# Design review of a minibinder against a Rhodobacterales phasin

Target, a phasin protein from Rhodobacterales: MTTQNTQTAMFDIQNLFNPKGSQDLFKTMASMNERMTAIFVEAGTRSVEIMTATTKQSLSNLSEVAQVHEEPAEYTKAYSEFAQKQMDLLKRSAQEVGEVNQKAGTETQELISEVGEEVNGKFAASAKEAGEKLTANAKEASERLTASAKEATDKVKSAAKDAADKSTSDKTASASKKSS

Starting binder, 63 residues: SIATFVGIFVSLQDLAVFVLRAAGDGGMTERQRRYLQRSVRYLEERIDSASRDEEADVRRLAN

Predicted structure:
Amino acid sequence: MTTQNTQTAMFDIQNLFNPKGSQDLFKTMASMNERMTAIFVEAGTRSVEIMTATTKQSLSNLSEVAQVHEEPAEYTKAYSEFAQKQMDLLKRSAQEVGEVNQKAGTETQELISEVGEEVNGKFAASAKEAGEKLTANAKEASERLTASAKEATDKVKSAAKDAADKSTSDKTASASKKSS
Amino acid sequence: SIATFVGIFVSLQDLAVFVLRAAGDGGMTERQRRYLQRSVRYLEERIDSASRDEEADVRRLAN
């Protein structure tokens, strides 16, 4: 008898062509792939934008402080402005990186929740696990960048404090009092 | 990659520390100022290259 196992073939076809279950599953898988990819592309694009803007502003701050000035007061003003601009820039850049990480994580979590609602059972768990791994990888990369930015920020902050203390010690002693 | 951006960022902070230490020593010499200007140009080129590489990597992930 050349009856292909009709129940098995029909079950396989019904899984693929079930109007609501199978079609929703394939749409959900395709949507998850596209949406997860979009989350990573957006996070990567924003990270490049943040680093590019930070680099350009830091280079501008450095170029300004490199200018030749006629009076010592102009040098003192230039160095103070540089220190302030650099500290503000680093703080803002660290905040922006943190926001990219938080947004990517939130969008991934929402996507995982959406997948879980549309497909029940074992498949939803597998899709959720894959999404969590991708989110963890993206978060780890963002955390490495944030940690490096924080370390560099602490270095600049320390150098700015040392420079301020050195200038103050030459004229007046007011180092480290409530300056934060 | 992100490692490349971190490297450029560290180099920028080293230059910032260099400037602030020179400020504490009474200011940059002419030689130090020219060194800073050349370093700024070099890092501009590095960030442009790193941005292109990172955008290419992001596109591969999207495909």

The site was a long, mostly helical surface. The binder's two helices, joined by a short loop, lay along target residues V41 to V68, and the first helix also reached Y79, F82, L90 and the stretch from A152 to K166. Nothing was measured in a lab: the structures were predicted, and every effect was judged computationally. Substitutions are always in the binder, and the baseline is the best design at that point.

1. The predicted outcome for M28I, compared with the starting baseline, was a loss. In the binder's loop, M28 had rested against target A66 and made a backbone hydrogen bond to Y79. The variant could not be placed reliably, so it is only an inference that branched isoleucine suited this turn less than flexible methionine.

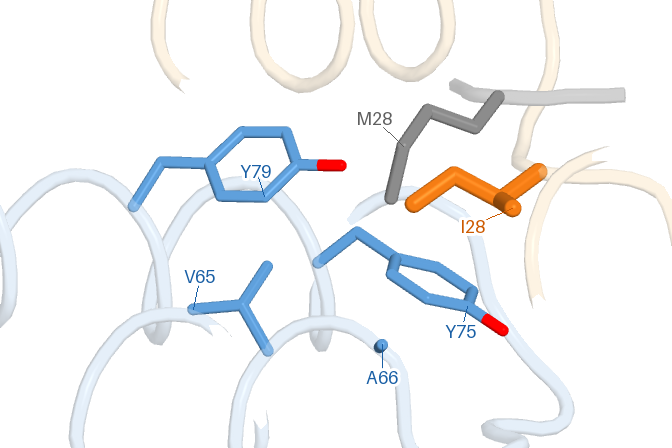
M28I near target V65, A66, Y75 and Y79, with the old side chain gray, the new one orange and target residues blue. These views use one predicted model apiece and draw its polar contacts as dashes; the text follows the consensus of the predictions, so the two can differ.

2. The binder carrying V6E, L20R and L36R underperformed the baseline in predicted binding. V6 had no steady partner, but L20 had sat against target F82, A83 and A159, and L36 against L62 and A66. No dependable complex emerged. Putting charges into two nonpolar patches was a likely cause, though no substitution was tested alone.

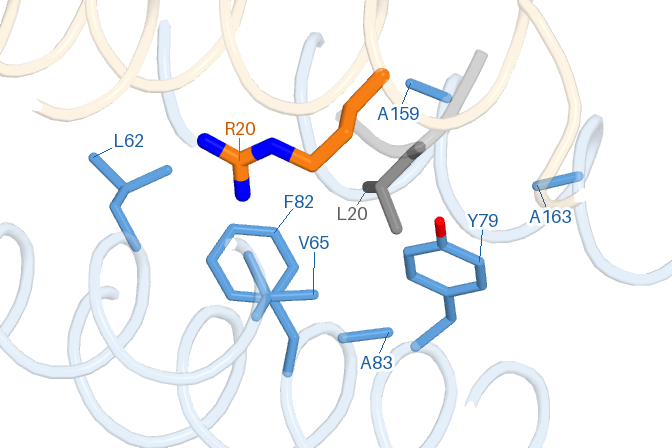
L20R, overlaid on the earlier pose, with target L62, V65, Y79, F82, A83, A159 and A163.

3. With R33K, the binder was predicted to bind less readily. R33, on the second helix, had lain against target A66 and V68 and hydrogen-bonded to the A66 backbone. Lysine kept the charge, yet its binding geometry was uncertain, suggesting that arginine's reach or broad, flat tip mattered.

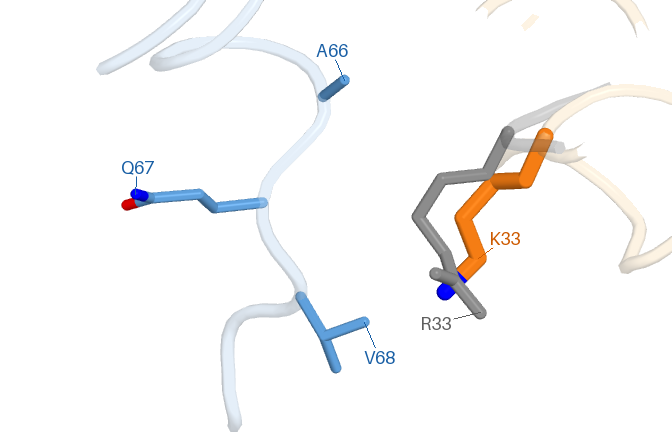
R33K beside target A66, Q67 and V68.

4. F9N yielded a binder computed to be equivalent to the baseline. On the first helix, F9 had contacted target M51, T54 and L90, whereas asparagine found no regular partner. Binder I47 picked up target T52. The ring appeared dispensable, or its loss was offset elsewhere.

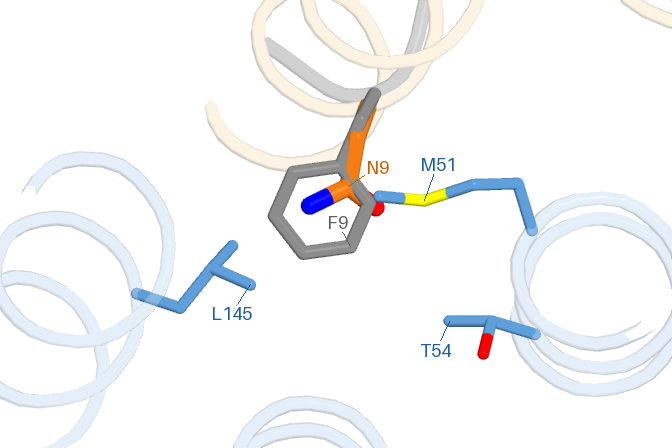
F9N, with the old binder overlaid on the new pose, near target M51, T54 and L145.

5. Predicted binding with L12A, A16T and E55K improved greatly, and this variant became the baseline. L12 had spanned target T55, S58 and L59, while alanine touched only L59. T16 kept alanine's contacts with target F82 and Q86, reached V156 and added a hydrogen bond to Q86. Binder position 55 had no steady contact before or after. On the second helix, Q37, L43 and I47 gained target A66, L59 and T52, respectively. Less bulk at 12 may have let the helices settle while threonine satisfied a polar partner, but the credit could not be divided.

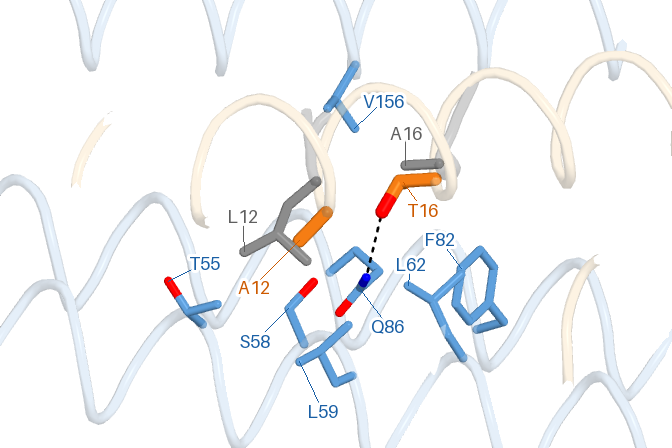
A16T and L12A among target T55, S58, L59, L62, F82, Q86 and V156.

6. For V19L, L20M and G27F, the computed outcome against the new baseline was a loss. L19 kept target V65 and F82 but traded Y79 for L62. M20 held most of leucine's partners but lost V156, and F27, like glycine, only grazed Y79. The backbone hydrogen bond from binder M28 to target Y79 disappeared, as did I47's contact with target T55. A poorer fit around Y79 was one plausible explanation.

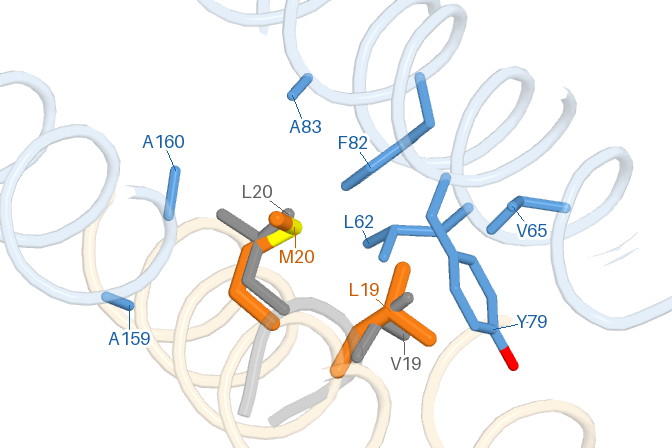
L20M and V19L among target L62, V65, Y79, F82, A83, A159 and A160.

7. Carrying D14F, G24S and L43R, the binder fell far short of the baseline in predicted binding. D14 had formed a salt bridge with target K155, G24 had skimmed A163 and K166, and L43 had leaned on L59. The variant had no trustworthy placement. Losing the ion pair or bringing a charge to L59 could each have hurt, and an effect of serine could not be excluded.

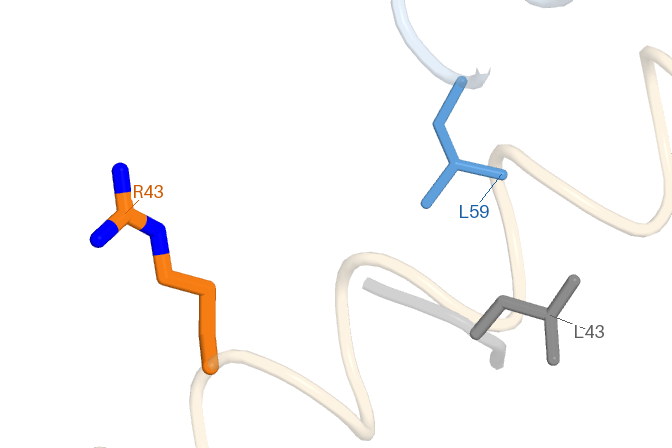
L43R, overlaid on the earlier pose, beside target L59.

8. With Q13S, R33A and L36I, the binder was expected to bind less readily. S13 kept target A152 but no longer reached L90, A33 only brushed A66 and Q67, and I36 retained L62 and A66. Binder M28 gained target A66, while F9 lost A152 and A12 lost L59. Removing R33 was a reasonable suspect given variant 3, although it was not isolated here.

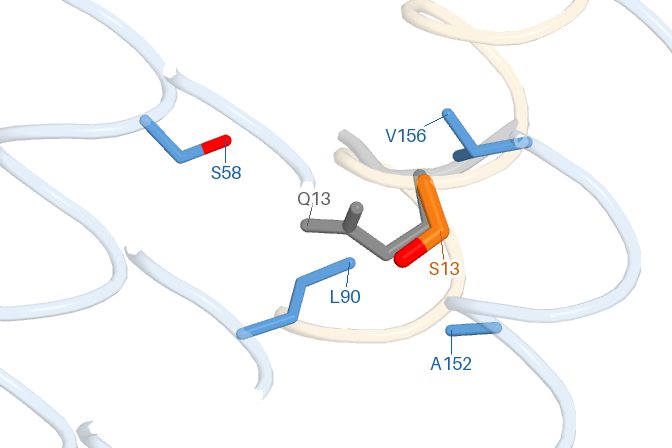
Q13S near target S58, L90, A152 and V156.

9. E54A yielded a tighter predicted binder and was carried into the baseline. On the second helix, glutamate had hardly met target V48, whereas alanine sat against it. Binder F5 gained target M51 and T52, and S51 hydrogen-bonded to T52, although I47 lost that residue. A carboxylate is costly to bury beside valine, so removing it probably let this end of the binder seat better.

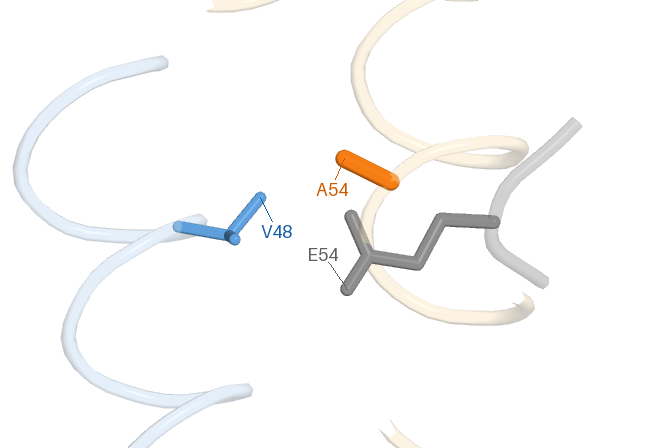
E54A, with the old binder overlaid on the new pose, beside target V48.

10. Modelled binding with F9L held, and the baseline was unchanged. Phenylalanine had touched target M51, L90, A149 and A152, while leucine touched M51 and T55. Binder V58 gained target T45. As in variant 4, the ring's broad contacts did not make it necessary.

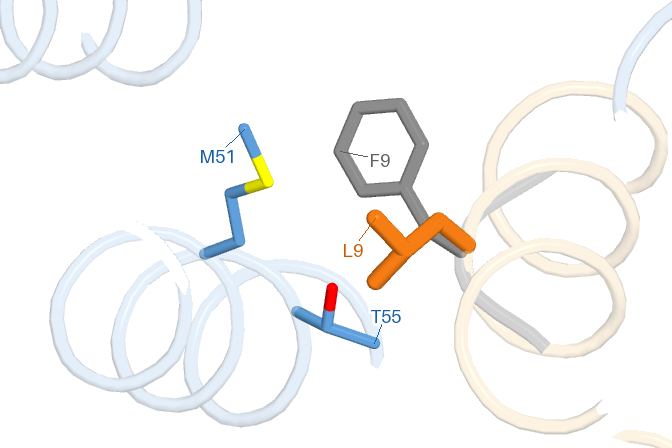
F9L, with the old binder overlaid on the new pose, near target M51 and T55.

11. The predicted outcome for K55Q was a wash. In this baseline, binder K55 lay along target T45 and V48 and formed a salt bridge with E49. Glutamine kept the packing without the bridge, and binder V58 gained T45. The ion pair seemed to add little, as often happens where water competes.

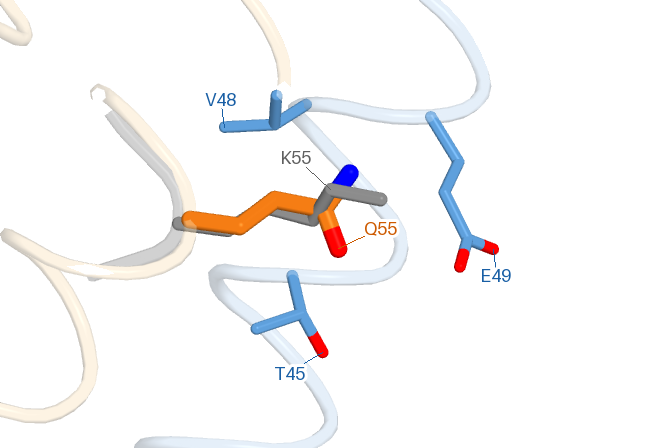
K55Q beside target T45, V48 and E49.

12. The binder carrying V58Q underperformed the baseline in computed binding. Valine had nestled against target V41 and G44, while glutamine merely grazed T45. Binder F5 lost target M51 and T52, and S51 lost its hydrogen bond. New contacts from binder V6 to M51 and F9 to T54, plus a hydrogen bond from Q13 to target S58, did not compensate. The surface left open by glycine probably suited a nonpolar group better than an amide.

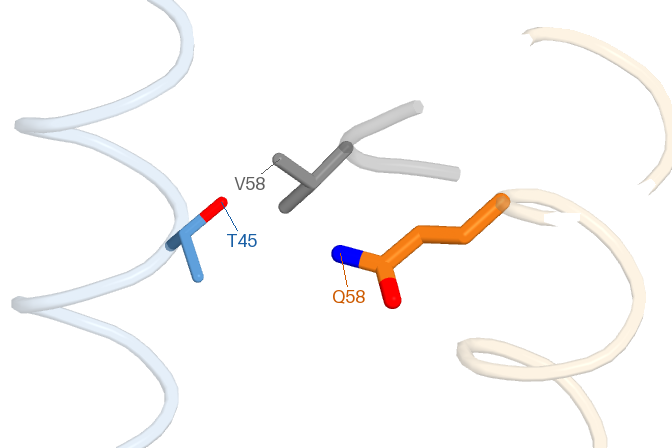
V58Q, with the old binder overlaid on the new pose, near target T45.

13. With F9N, Q13Y and L36A, the binder was predicted to bind as before. N9 kept only target M51 among its old partners but hydrogen-bonded to T55. Y13 gave up L90 and A152, and A36 lost L62 and scarcely reached A66. Binder V19 shifted from target V65 to L62 and M28 gained A66, perhaps covering for the missing leucine.

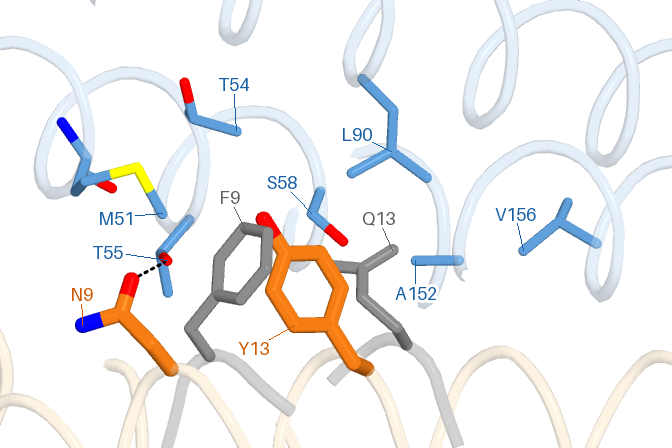
F9N and Q13Y among target M51, T54, T55, S58, L90, A152 and V156.

14. R59M yielded a binder equivalent to the baseline in predicted affinity. Near the end of the second helix, arginine had only glanced off target V41 and T45, and methionine did the same with V41. So peripheral a position apparently had little use for either charge or nonpolar surface.

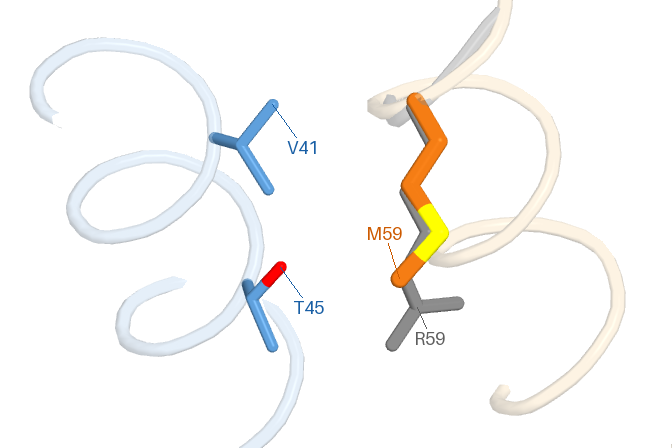
R59M near target V41 and T45.

15. Computed binding with G26P held. This loop position stayed in faint contact with target Y75, and proline also brushed K177 and K178. Binder Q13 gained a hydrogen bond to target S58, while M28 lost its packing against Y79. The loop seemed to accept a stiffer residue without benefit.

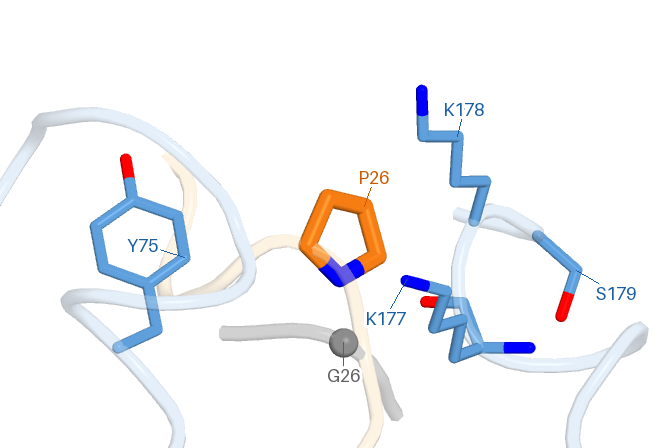
G26P near target Y75, K177, K178 and S179.

16. For A62Y, the predicted outcome against the baseline was a wash. Alanine, at the binder's tip, already touched target F40. Tyrosine added V41 and a backbone hydrogen bond to T37. The contacts did not explain why these additions brought no gain.

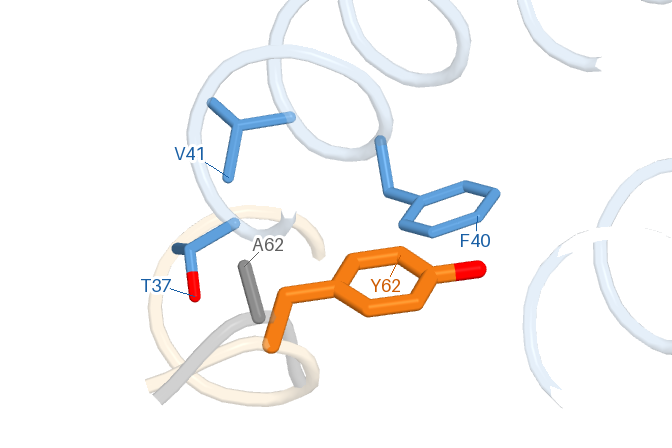
A62Y beside target T37, F40 and V41.

17. Carrying Q13M, A54I and V58Y, the binder matched the baseline in modelled binding. M13 kept target L90 and A152, I54 kept V48, and Y58 added F40 and V48 to valine's V41 and G44. Unless opposing effects cancelled, there was room for larger, mostly nonpolar groups, suggesting that E54A had helped by removing charge more than bulk.

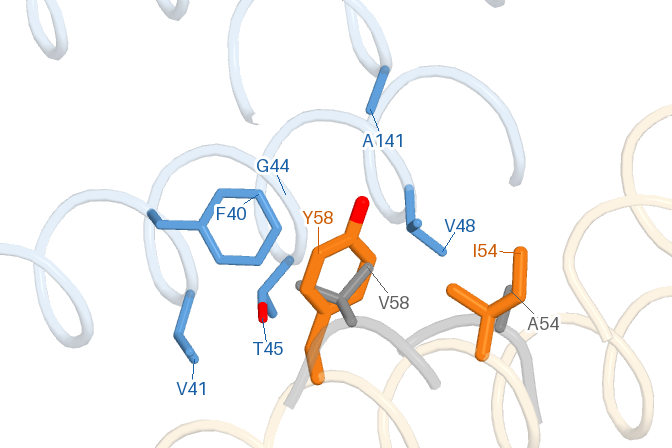
V58Y and A54I among target F40, V41, G44, T45, V48 and A141.

18. V40M yielded a binder predicted to equal the baseline. Midway along the second helix, methionine kept target L59 and L62 and extended to S63. Binder V19 gained target L62 as L36 lost it, and F9 gained T54. The packing appeared to be redistributed without improving.

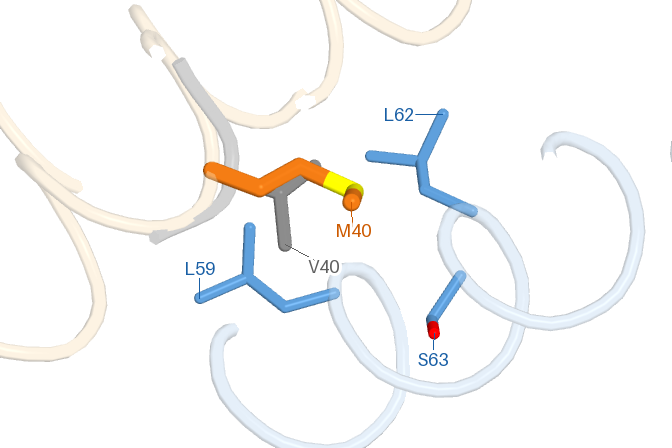
V40M beside target L59, L62 and S63.

The best design was variant 9, which carried L12A, A16T, E54A and E55K. It ranked far above the start in predicted binding, with a confidently modelled interface.

Final sequence: SIATFVGIFVSAQDLTVFVLRAAGDGGMTERQRRYLQRSVRYLEERIDSASRDAKADVRRLAN

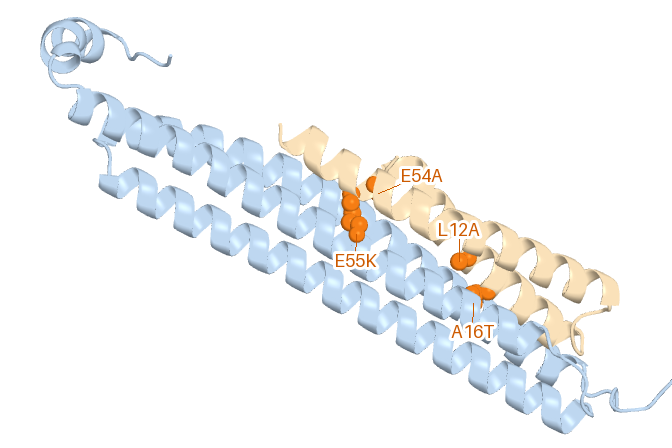
The whole final complex, with the target pale blue, the binder pale orange and side chains that differ from the start as orange spheres.

The predictions favored a long, mostly nonpolar binder face. At its center, V19 and L20 met the target patch around Y79, F82 and A83, while L15, L36, V40 and L43 covered target L59 and L62. Small A12 and hydrogen-bonding T16, the latter facing target Q86, were favored as part of a set with K55. Near the loop, methionine at 28 and arginine at 33 were preferred even to similar residues. At the far end, binder positions 54 and 58 did best with largely nonpolar side chains against target V48, V41 and G44, where better predicted binding coincided with F5 and S51 engaging target T52.

Binder positions 9, 26, 40, 55, 59 and 62 tolerated the single substitutions tried, and extra contacts alone promised no gain. The predictions argued against glutamate at 54 and glutamine at 58. On the weaker evidence of combined substitutions, they also discouraged arginine at 20, 36 or 43, replacing D14 with phenylalanine, and disturbing the contacts around target Y79.